Biochemist: We have an antibody Fv against a cytochrome C biogenesis protein from Bacillota.

The target: MTIQYLKLEIFIPTTHFRILQKALQSVDAGHIGNYDSCLSYSPVKGTWRPLEGTTPYIGKKNEISEEEEYKVEVTIKKENLEKTMAAVKEIHPYEEPVINIIPLYAAGI

The starting design: VH: QVQLQQWGAGLLKPSETLSLTCAVYGGSFRKAVLSWIRQPPGKGLEWIGEIAAPRDTNYNPSLKSRVTMSVDTSKNQFSLKVSSVTAADTAVYFCARIRYGREPSAVWGKGTTVTVSS VL: QSVLTQPPSASGTPGQRVSISCSGSSSNIGISSVWWYQQLPGTAPKLLIFNNNHRPSGVPDRFSGSKSGTSASLAISGLRSEDEADYYCAARDGSSESQVFGTGTKVTVL

A model of the two together, with the target as the first chain:
Amino acid sequence: MTIQYLKLEIFIPTTHFRILQKALQSVDAGHIGNYDSCLSYSPVKGTWRPLEGTTPYIGKKNEISEEEEYKVEVTIKKENLEKTMAAVKEIHPYEEPVINIIPLYAAGI
Amino acid sequence: QVQLQQWGAGLLKPSETLSLTCAVYGGSFRKAVLSWIRQPPGKGLEWIGEIAAPRDTNYNPSLKSRVTMSVDTSKNQFSLKVSSVTAADTAVYFCARIRYGREPSAVWGKGTTVTVSS
Amino acid sequence: QSVLTQPPSASGTPGQRVSISCSGSSSNIGISSVWWYQQLPGTAPKLLIFNNNHRPSGVPDRFSGSKSGTSASLAISGLRSEDEADYYCAARDGSSESQVFGTGTKVTVL
């Protein structure tokens, strides 16, 4: 059948959860039936290693860094993908955030 | 190299409004959290509140009814107002620019001494 | 109002190791990275440790941080007279959605 809904998985430092929640609300992400602002989130640890072209002040190049993050999961209408991605990237503290876009067979069953 | 300059009135009478301004040099407000913190004489640090993009404010609940923060992106400045001051508001007030995530940093202003007369 | 608890003071002689504890809760240190600030007398705080155990450029490696459960620790090895300062831990509290600071520890070099 035609894909109508997507799941976003957004990885973000715990410090930015509230601002992310507001950004998602502003584009009606997580609207399910008679409820809006529906999110699920789990604590995770994110890792990365800075490579050439990154700012040297932020940590040591070639060392793996770690941060306390949330994995935030939200259902959106497919038609809202572009505006949702723009809103999330606006507030996200990373220049290259990890945001997974997963087509859903069905939502709201 | 980000630097912060802060200014505002240092001596107030009770019931007046404290108003402080902080300018950011060598860095933008992009991806930054702009904060105010105070330190009463001989005491520790107390977080007053913050502004994050686009203009999301978050205030210390014990001060929220009296606190307003604002940003002027054209001047690269942000401000604090505290209404109805009392002697308990006497402190050194710091502004700070904080970045989280994969490029963390924290740069503080030098502080402004605010004295509320008795 | 949430606060992180630190001992009010710590002391050592030059060359010794000093440790400063920072006690929080499951709603702050338990879920958020711990930052440490050094405040030299008469100056603004300066970032010393971020993300529990990372040093900004220019911070000597004799400063180290750790986190376990709802507590964090700052260690100063090879204590020097210039380390005499106030030290504050900081973390985000998810339940109050606030930045919280520790009560502060004055380090004295004997």

How does it sit?

Structural biologist: With each chain numbered sequentially, heavy-chain R30 pairs with target E95, and heavy-chain R102 rests against target W48 and Y94. Heavy-chain D56 and light-chain E97 meet target R18, while light-chain S33, N51 and K67 line the target's acidic E66 to E68 strand. All structures and outcomes here come from a prediction model, without experimental confirmation.

Biochemist: With that as the reference, what does heavy-chain K31M + light-chain S33N do?

Structural biologist: It ranks worse. The lysine hydrogen-bonds to the backbone of target K89 and H92, and the serine to target E67. Methionine cannot donate those bonds, and asparagine may fit differently, but the model cannot place this mutant reliably.

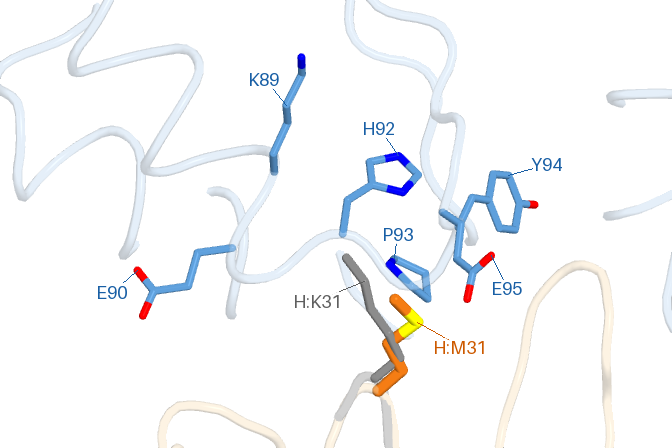
Heavy-chain K31M, with the old side chain gray, the new one orange, and target residues including K89, H92 and P93 blue. Dashes in these pictures mark polar contacts in a single prediction; the text goes by what most predictions agree on, which may be fewer bonds.

Biochemist: And heavy-chain D56S + light-chain N51V?

Structural biologist: Computed binding goes down. The aspartate forms salt bridges with target R18 and K22, and the asparagine bonds to the backbone of target E66. Losing the charge or the amide could matter, though the new contacts are uncertain.

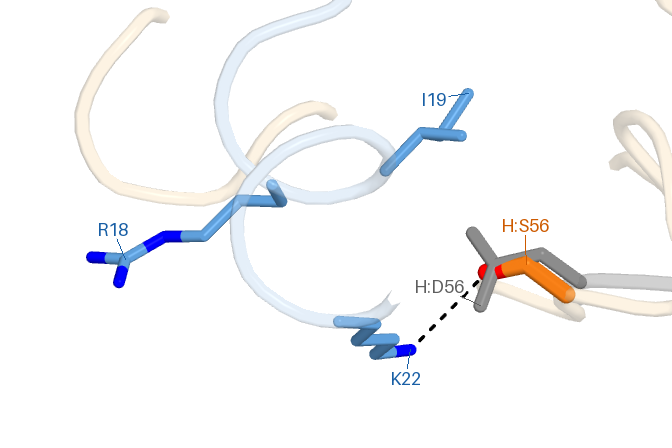
Heavy-chain D56S beside target R18, I19 and K22.

Biochemist: What about heavy-chain A53V + R102F?

Structural biologist: The predicted effect is negative. The alanine only grazes target I19 and I91, while the arginine lies on target W48 and Y94. Phenylalanine would forfeit any attraction between a positive charge and those rings, but there is no dependable structure to check that against.

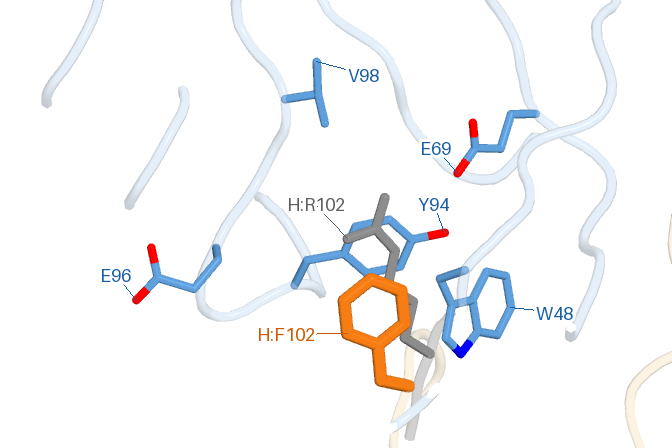
Heavy-chain R102F with target W48, Y94 and E96.

Biochemist: How does heavy-chain P54W + light-chain E97D fare?

Structural biologist: It is less likely to bind, by the model, and its placement is unclear. Tryptophan adds bulk where proline brushes target I19 and I91. Aspartate keeps the glutamate's charge but may fall short of its salt-bridge partner, target R18.

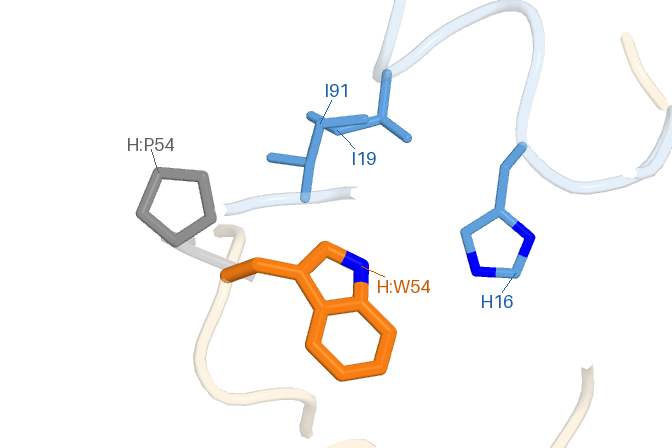
Heavy-chain P54W near target H16, I19 and I91.

Biochemist: And heavy-chain R99E + light-chain G94D?

Structural biologist: Computed binding goes up, making this the reference. The aspartate forms a salt bridge with target R18, where glycine had no stable contact. The glutamate finds no lasting partner, replacing an arginine that skimmed target E95. Elsewhere, heavy-chain R102 gains a bond to the backbone of target E96. The added charge pair is a plausible cause, though neither mutation is isolated.

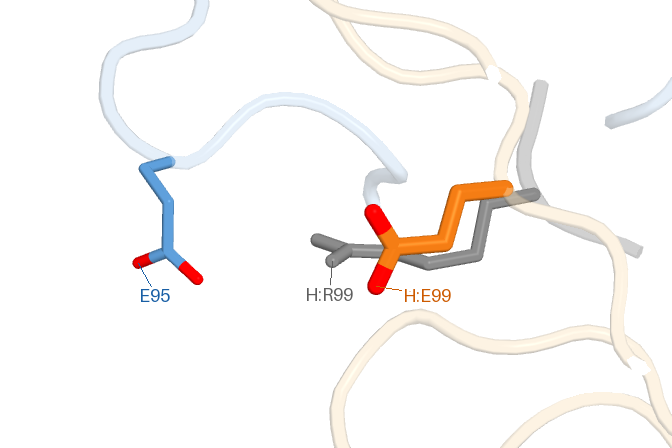
Heavy-chain R99E with target E95.

Biochemist: What happens with heavy-chain V33A + light-chain S33I?

Structural biologist: It ranks far worse, with no trustworthy bound arrangement. The valine hardly meets target H16, but the serine bonds to target E67 and now the backbone of E68. Isoleucine probably suits that acidic strand poorly, having no hydroxyl to offer.

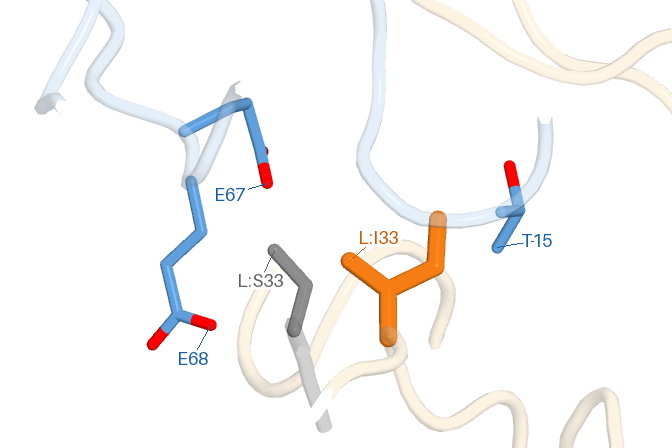
Light-chain S33I beside target T15, E67 and E68.

Biochemist: And light-chain H54W + R92E?

Structural biologist: That is predicted to be very damaging. The histidine bonds to the backbone of target I64 and E66, and the arginine leans on target T15. The mutant's geometry is unresolved, but tryptophan may crowd the strand, and glutamate reverses a charge at the interface.

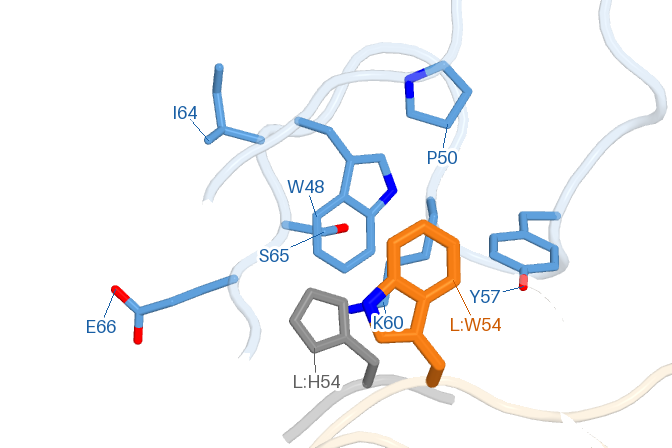
Light-chain H54W with target I64, S65 and E66.

Biochemist: What of heavy-chain V33L + light-chain D94S?

Structural biologist: Computed binding drops sharply. Leucine enlarges a side chain near target H16, and serine removes the charge that pairs with target R18. Without a reliable structure, I can only suspect the missing salt bridge.

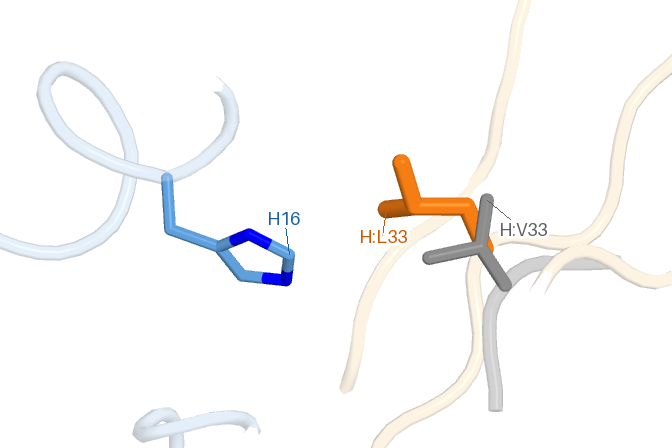
Heavy-chain V33L near target H16.

Biochemist: Suppose it is heavy-chain V33L + A52T?

Structural biologist: That ranks worse. Leucine makes no consistent contact. Threonine presses on target I19 more than alanine did, but heavy-chain D56 loses its packing there, and light-chain contacts with target E67 and E68 thin out. Since the previous mutant shares the leucine and falls further, light-chain D94 probably matters.

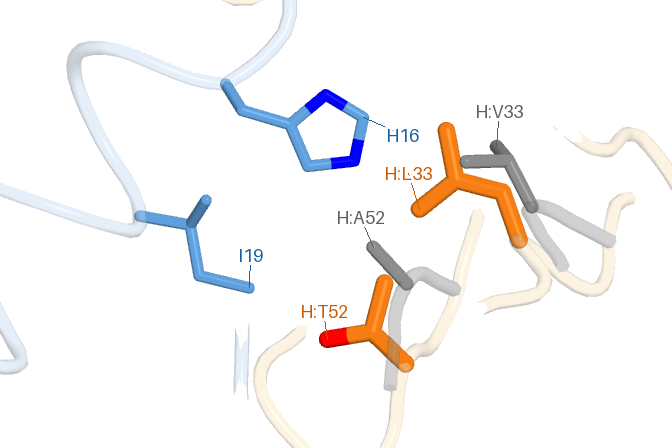
Heavy-chain V33L + A52T with target H16 and I19.

Biochemist: How about heavy-chain K31N + R102Y?

Structural biologist: The predicted effect is strongly negative. Asparagine may be too short for the lysine's bonds to the backbone of target K89 and H92. Tyrosine could cover target W48 and Y94 yet miss the arginine's bond to the backbone of target E96. Both are guesses, as the docking is uncertain.

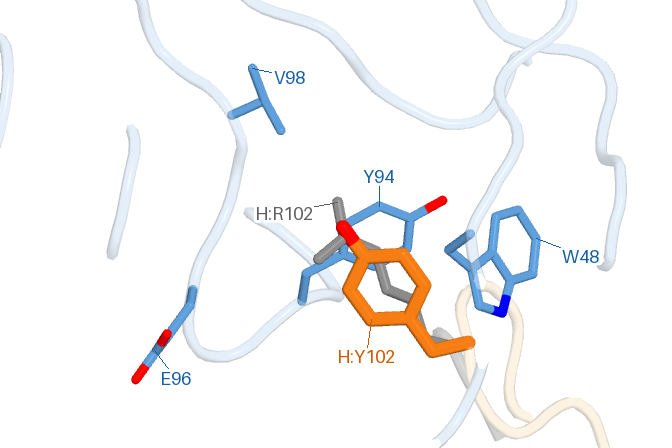
Heavy-chain R102Y among target W48, Y94 and E96.

Biochemist: And light-chain S33G + N51D?

Structural biologist: By the model, it is much less likely to bind, and no clear pose emerges. Glycine drops the hydroxyl serving target E67 and E68. Aspartate replaces a donor to the backbone of target E66 with a charge that these glutamates would probably repel.

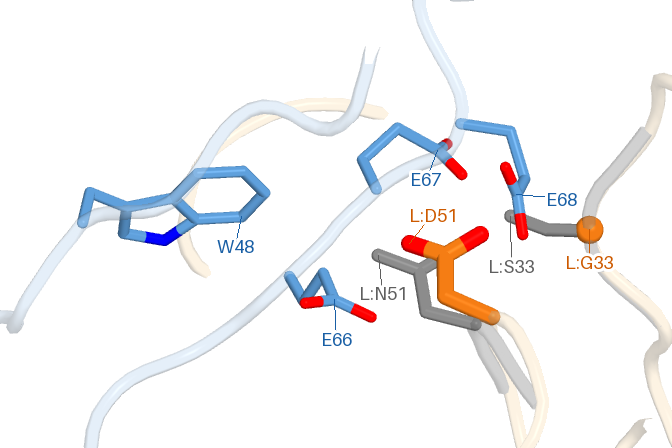
Light-chain S33G + N51D, laid onto the reference's pose, with target E66, E67 and E68.

Biochemist: What does heavy-chain R102G + light-chain E97S do?

Structural biologist: Computed binding falls steeply. Glycine removes the side chain lying on target W48 and Y94, and serine cannot form the salt bridge to target R18. Either loss could be responsible, and the mutant's own contacts cannot be read reliably.

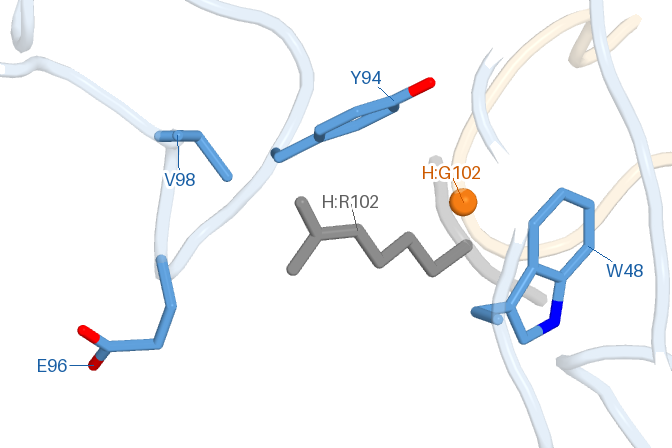
Heavy-chain R102G with target W48, Y94 and E96.

Biochemist: And heavy-chain P54Y + R102W?

Structural biologist: It is predicted to be damaging. Tyrosine makes fuller contact than proline, lying against target A87, E90 and I91 and bonding to the backbone of A87. Tryptophan still covers target W48 and Y94 but lacks the arginine's bond to target E96. That loss, with fewer light-chain contacts on the acidic strand, may outweigh the added packing.

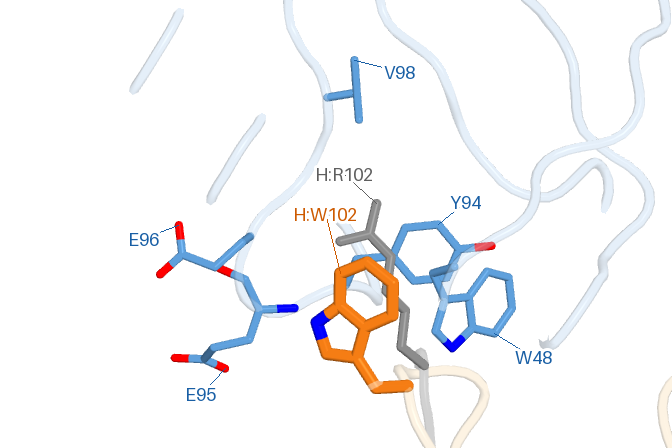
Heavy-chain R102W beside target W48, Y94 and E96.

Biochemist: What about heavy-chain G101I + R102K?

Structural biologist: This mutant ranks far worse and cannot be positioned with confidence. Isoleucine may not fit where glycine skirts target P93 and Y94. Lysine keeps the charge but lacks arginine's flat, branched tip, which can lie on aromatic rings while donating hydrogen bonds.

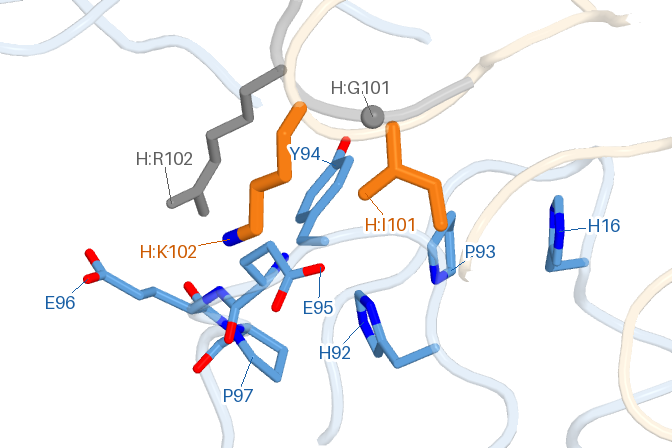
Heavy-chain G101I + R102K, laid onto the reference's pose, with target P93, Y94 and E96.

Biochemist: And heavy-chain V33N + D56Y?

Structural biologist: The predicted effect is strongly positive, and this becomes the reference. The aspartate touched target I19 and paired with K22, whereas tyrosine spreads across target I19, A23 and I91. The asparagine has no steady partner. Nearby, heavy-chain A53 settles on target I91, and heavy-chain R55 pairs with target E90. Covering that hydrophobic patch may be worth more than the lost salt bridge, although the mutations cannot be separated.

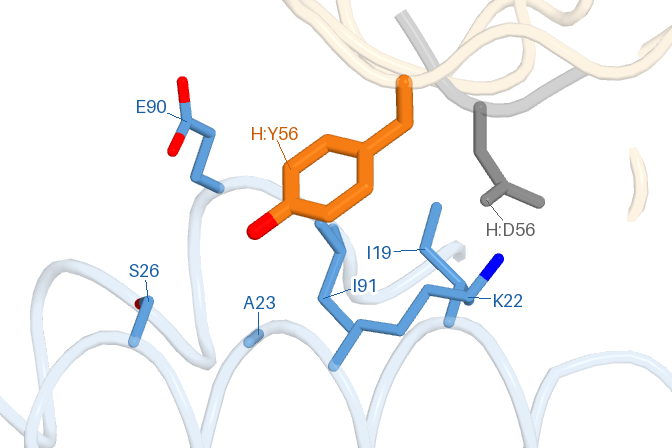
Heavy-chain D56Y with target I19, K22, A23 and I91.

Biochemist: How does heavy-chain E99R + light-chain R92H compare?

Structural biologist: It ranks better and takes over as the reference. The restored arginine just reaches target E95, and histidine rests on target T15 as its predecessor did, so those contacts explain little. The gain may be indirect, since heavy-chain N33 and the backbone of heavy-chain A52 now bond to target H16.

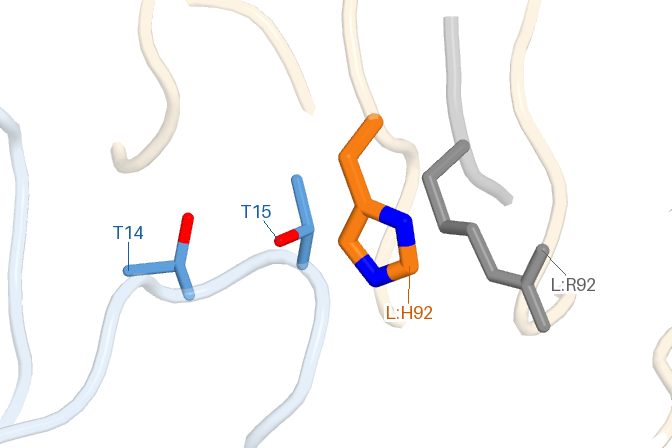
Light-chain R92H beside target T14 and T15.

Biochemist: And heavy-chain R30S + light-chain N51V?

Structural biologist: Computed binding goes down. Serine stays near target E95 without the arginine's salt bridge. Valine touches target E67 but gives up the asparagine's bond to the backbone of target E66. The new heavy-chain bonds to target H16 also vanish, so lost polar contacts are the likely cost.

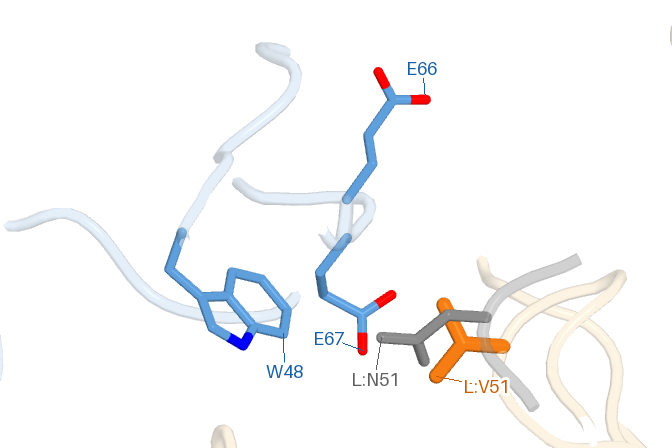
Light-chain N51V with target W48, E66 and E67.

Biochemist: What about heavy-chain S105Y + light-chain Q99R?

Structural biologist: It is predicted to be advantageous and is kept as the reference. Tyrosine extends the serine's contact with target Y57 onto P56, while the arginine, like the glutamine, only brushes target T15. Heavy-chain E103 also comes to rest on target Y57. Broader packing on that loop may explain the gain, though the light-chain mutation could contribute.

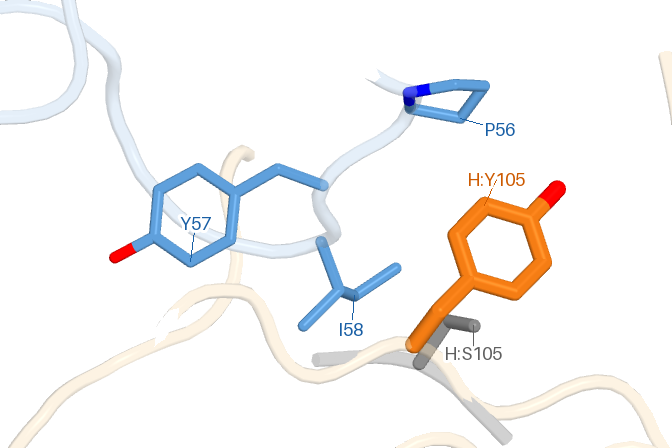
Heavy-chain S105Y near target P56, Y57 and I58.

Biochemist: Which design ranks best overall?

Structural biologist: That one: VH: QVQLQQWGAGLLKPSETLSLTCAVYGGSFRKANLSWIRQPPGKGLEWIGEIAAPRYTNYNPSLKSRVTMSVDTSKNQFSLKVSSVTAADTAVYFCARIRYGREPYAVWGKGTTVTVSS VL: QSVLTQPPSASGTPGQRVSISCSGSSSNIGISSVWWYQQLPGTAPKLLIFNNNHRPSGVPDRFSGSKSGTSASLAISGLRSEDEADYYCAAHDDSSESRVFGTGTKVTVL

It ranks far better than the start, with a confidently predicted interface. It carries heavy-chain V33N + D56Y + S105Y and light-chain R92H + G94D + Q99R, and heavy-chain position 99 is arginine again.

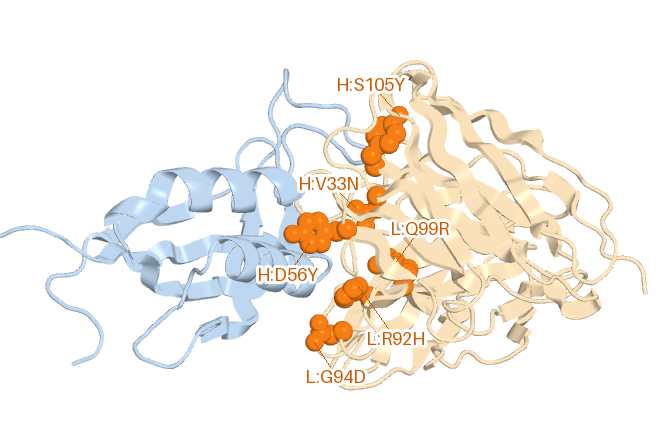
The whole final complex, with the target pale blue, the binder pale orange and side chains that differ from the start as orange spheres.

Biochemist: So what does this target want from a binder?

Structural biologist: The mutations all come in pairs, so individual preferences are inferred. The predictions favor tyrosine at heavy-chain 56, over target I19 and I91, and at heavy-chain 105, over target P56 and Y57. They favor complementary charges too: acidic light-chain D94 and E97 facing target R18 and K22, and basic heavy-chain R30 and R55 facing target E95 and E90.

Hydrogen bonds appear to carry much of the rest. Heavy-chain K31 reaches the backbone of target K89 and H92, heavy-chain N33 meets target H16, and light-chain S33, N51 and H54 hold the acidic strand. Heavy-chain R102 combines a backbone bond with packing on target W48 and Y94, and every mutant replacing it ranks lower.

The predictions argue against trading the donors along the acidic strand for greasy or acidic side chains, removing the acids near target R18, and adding bulk indiscriminately, as with large rings at position 54 of either chain.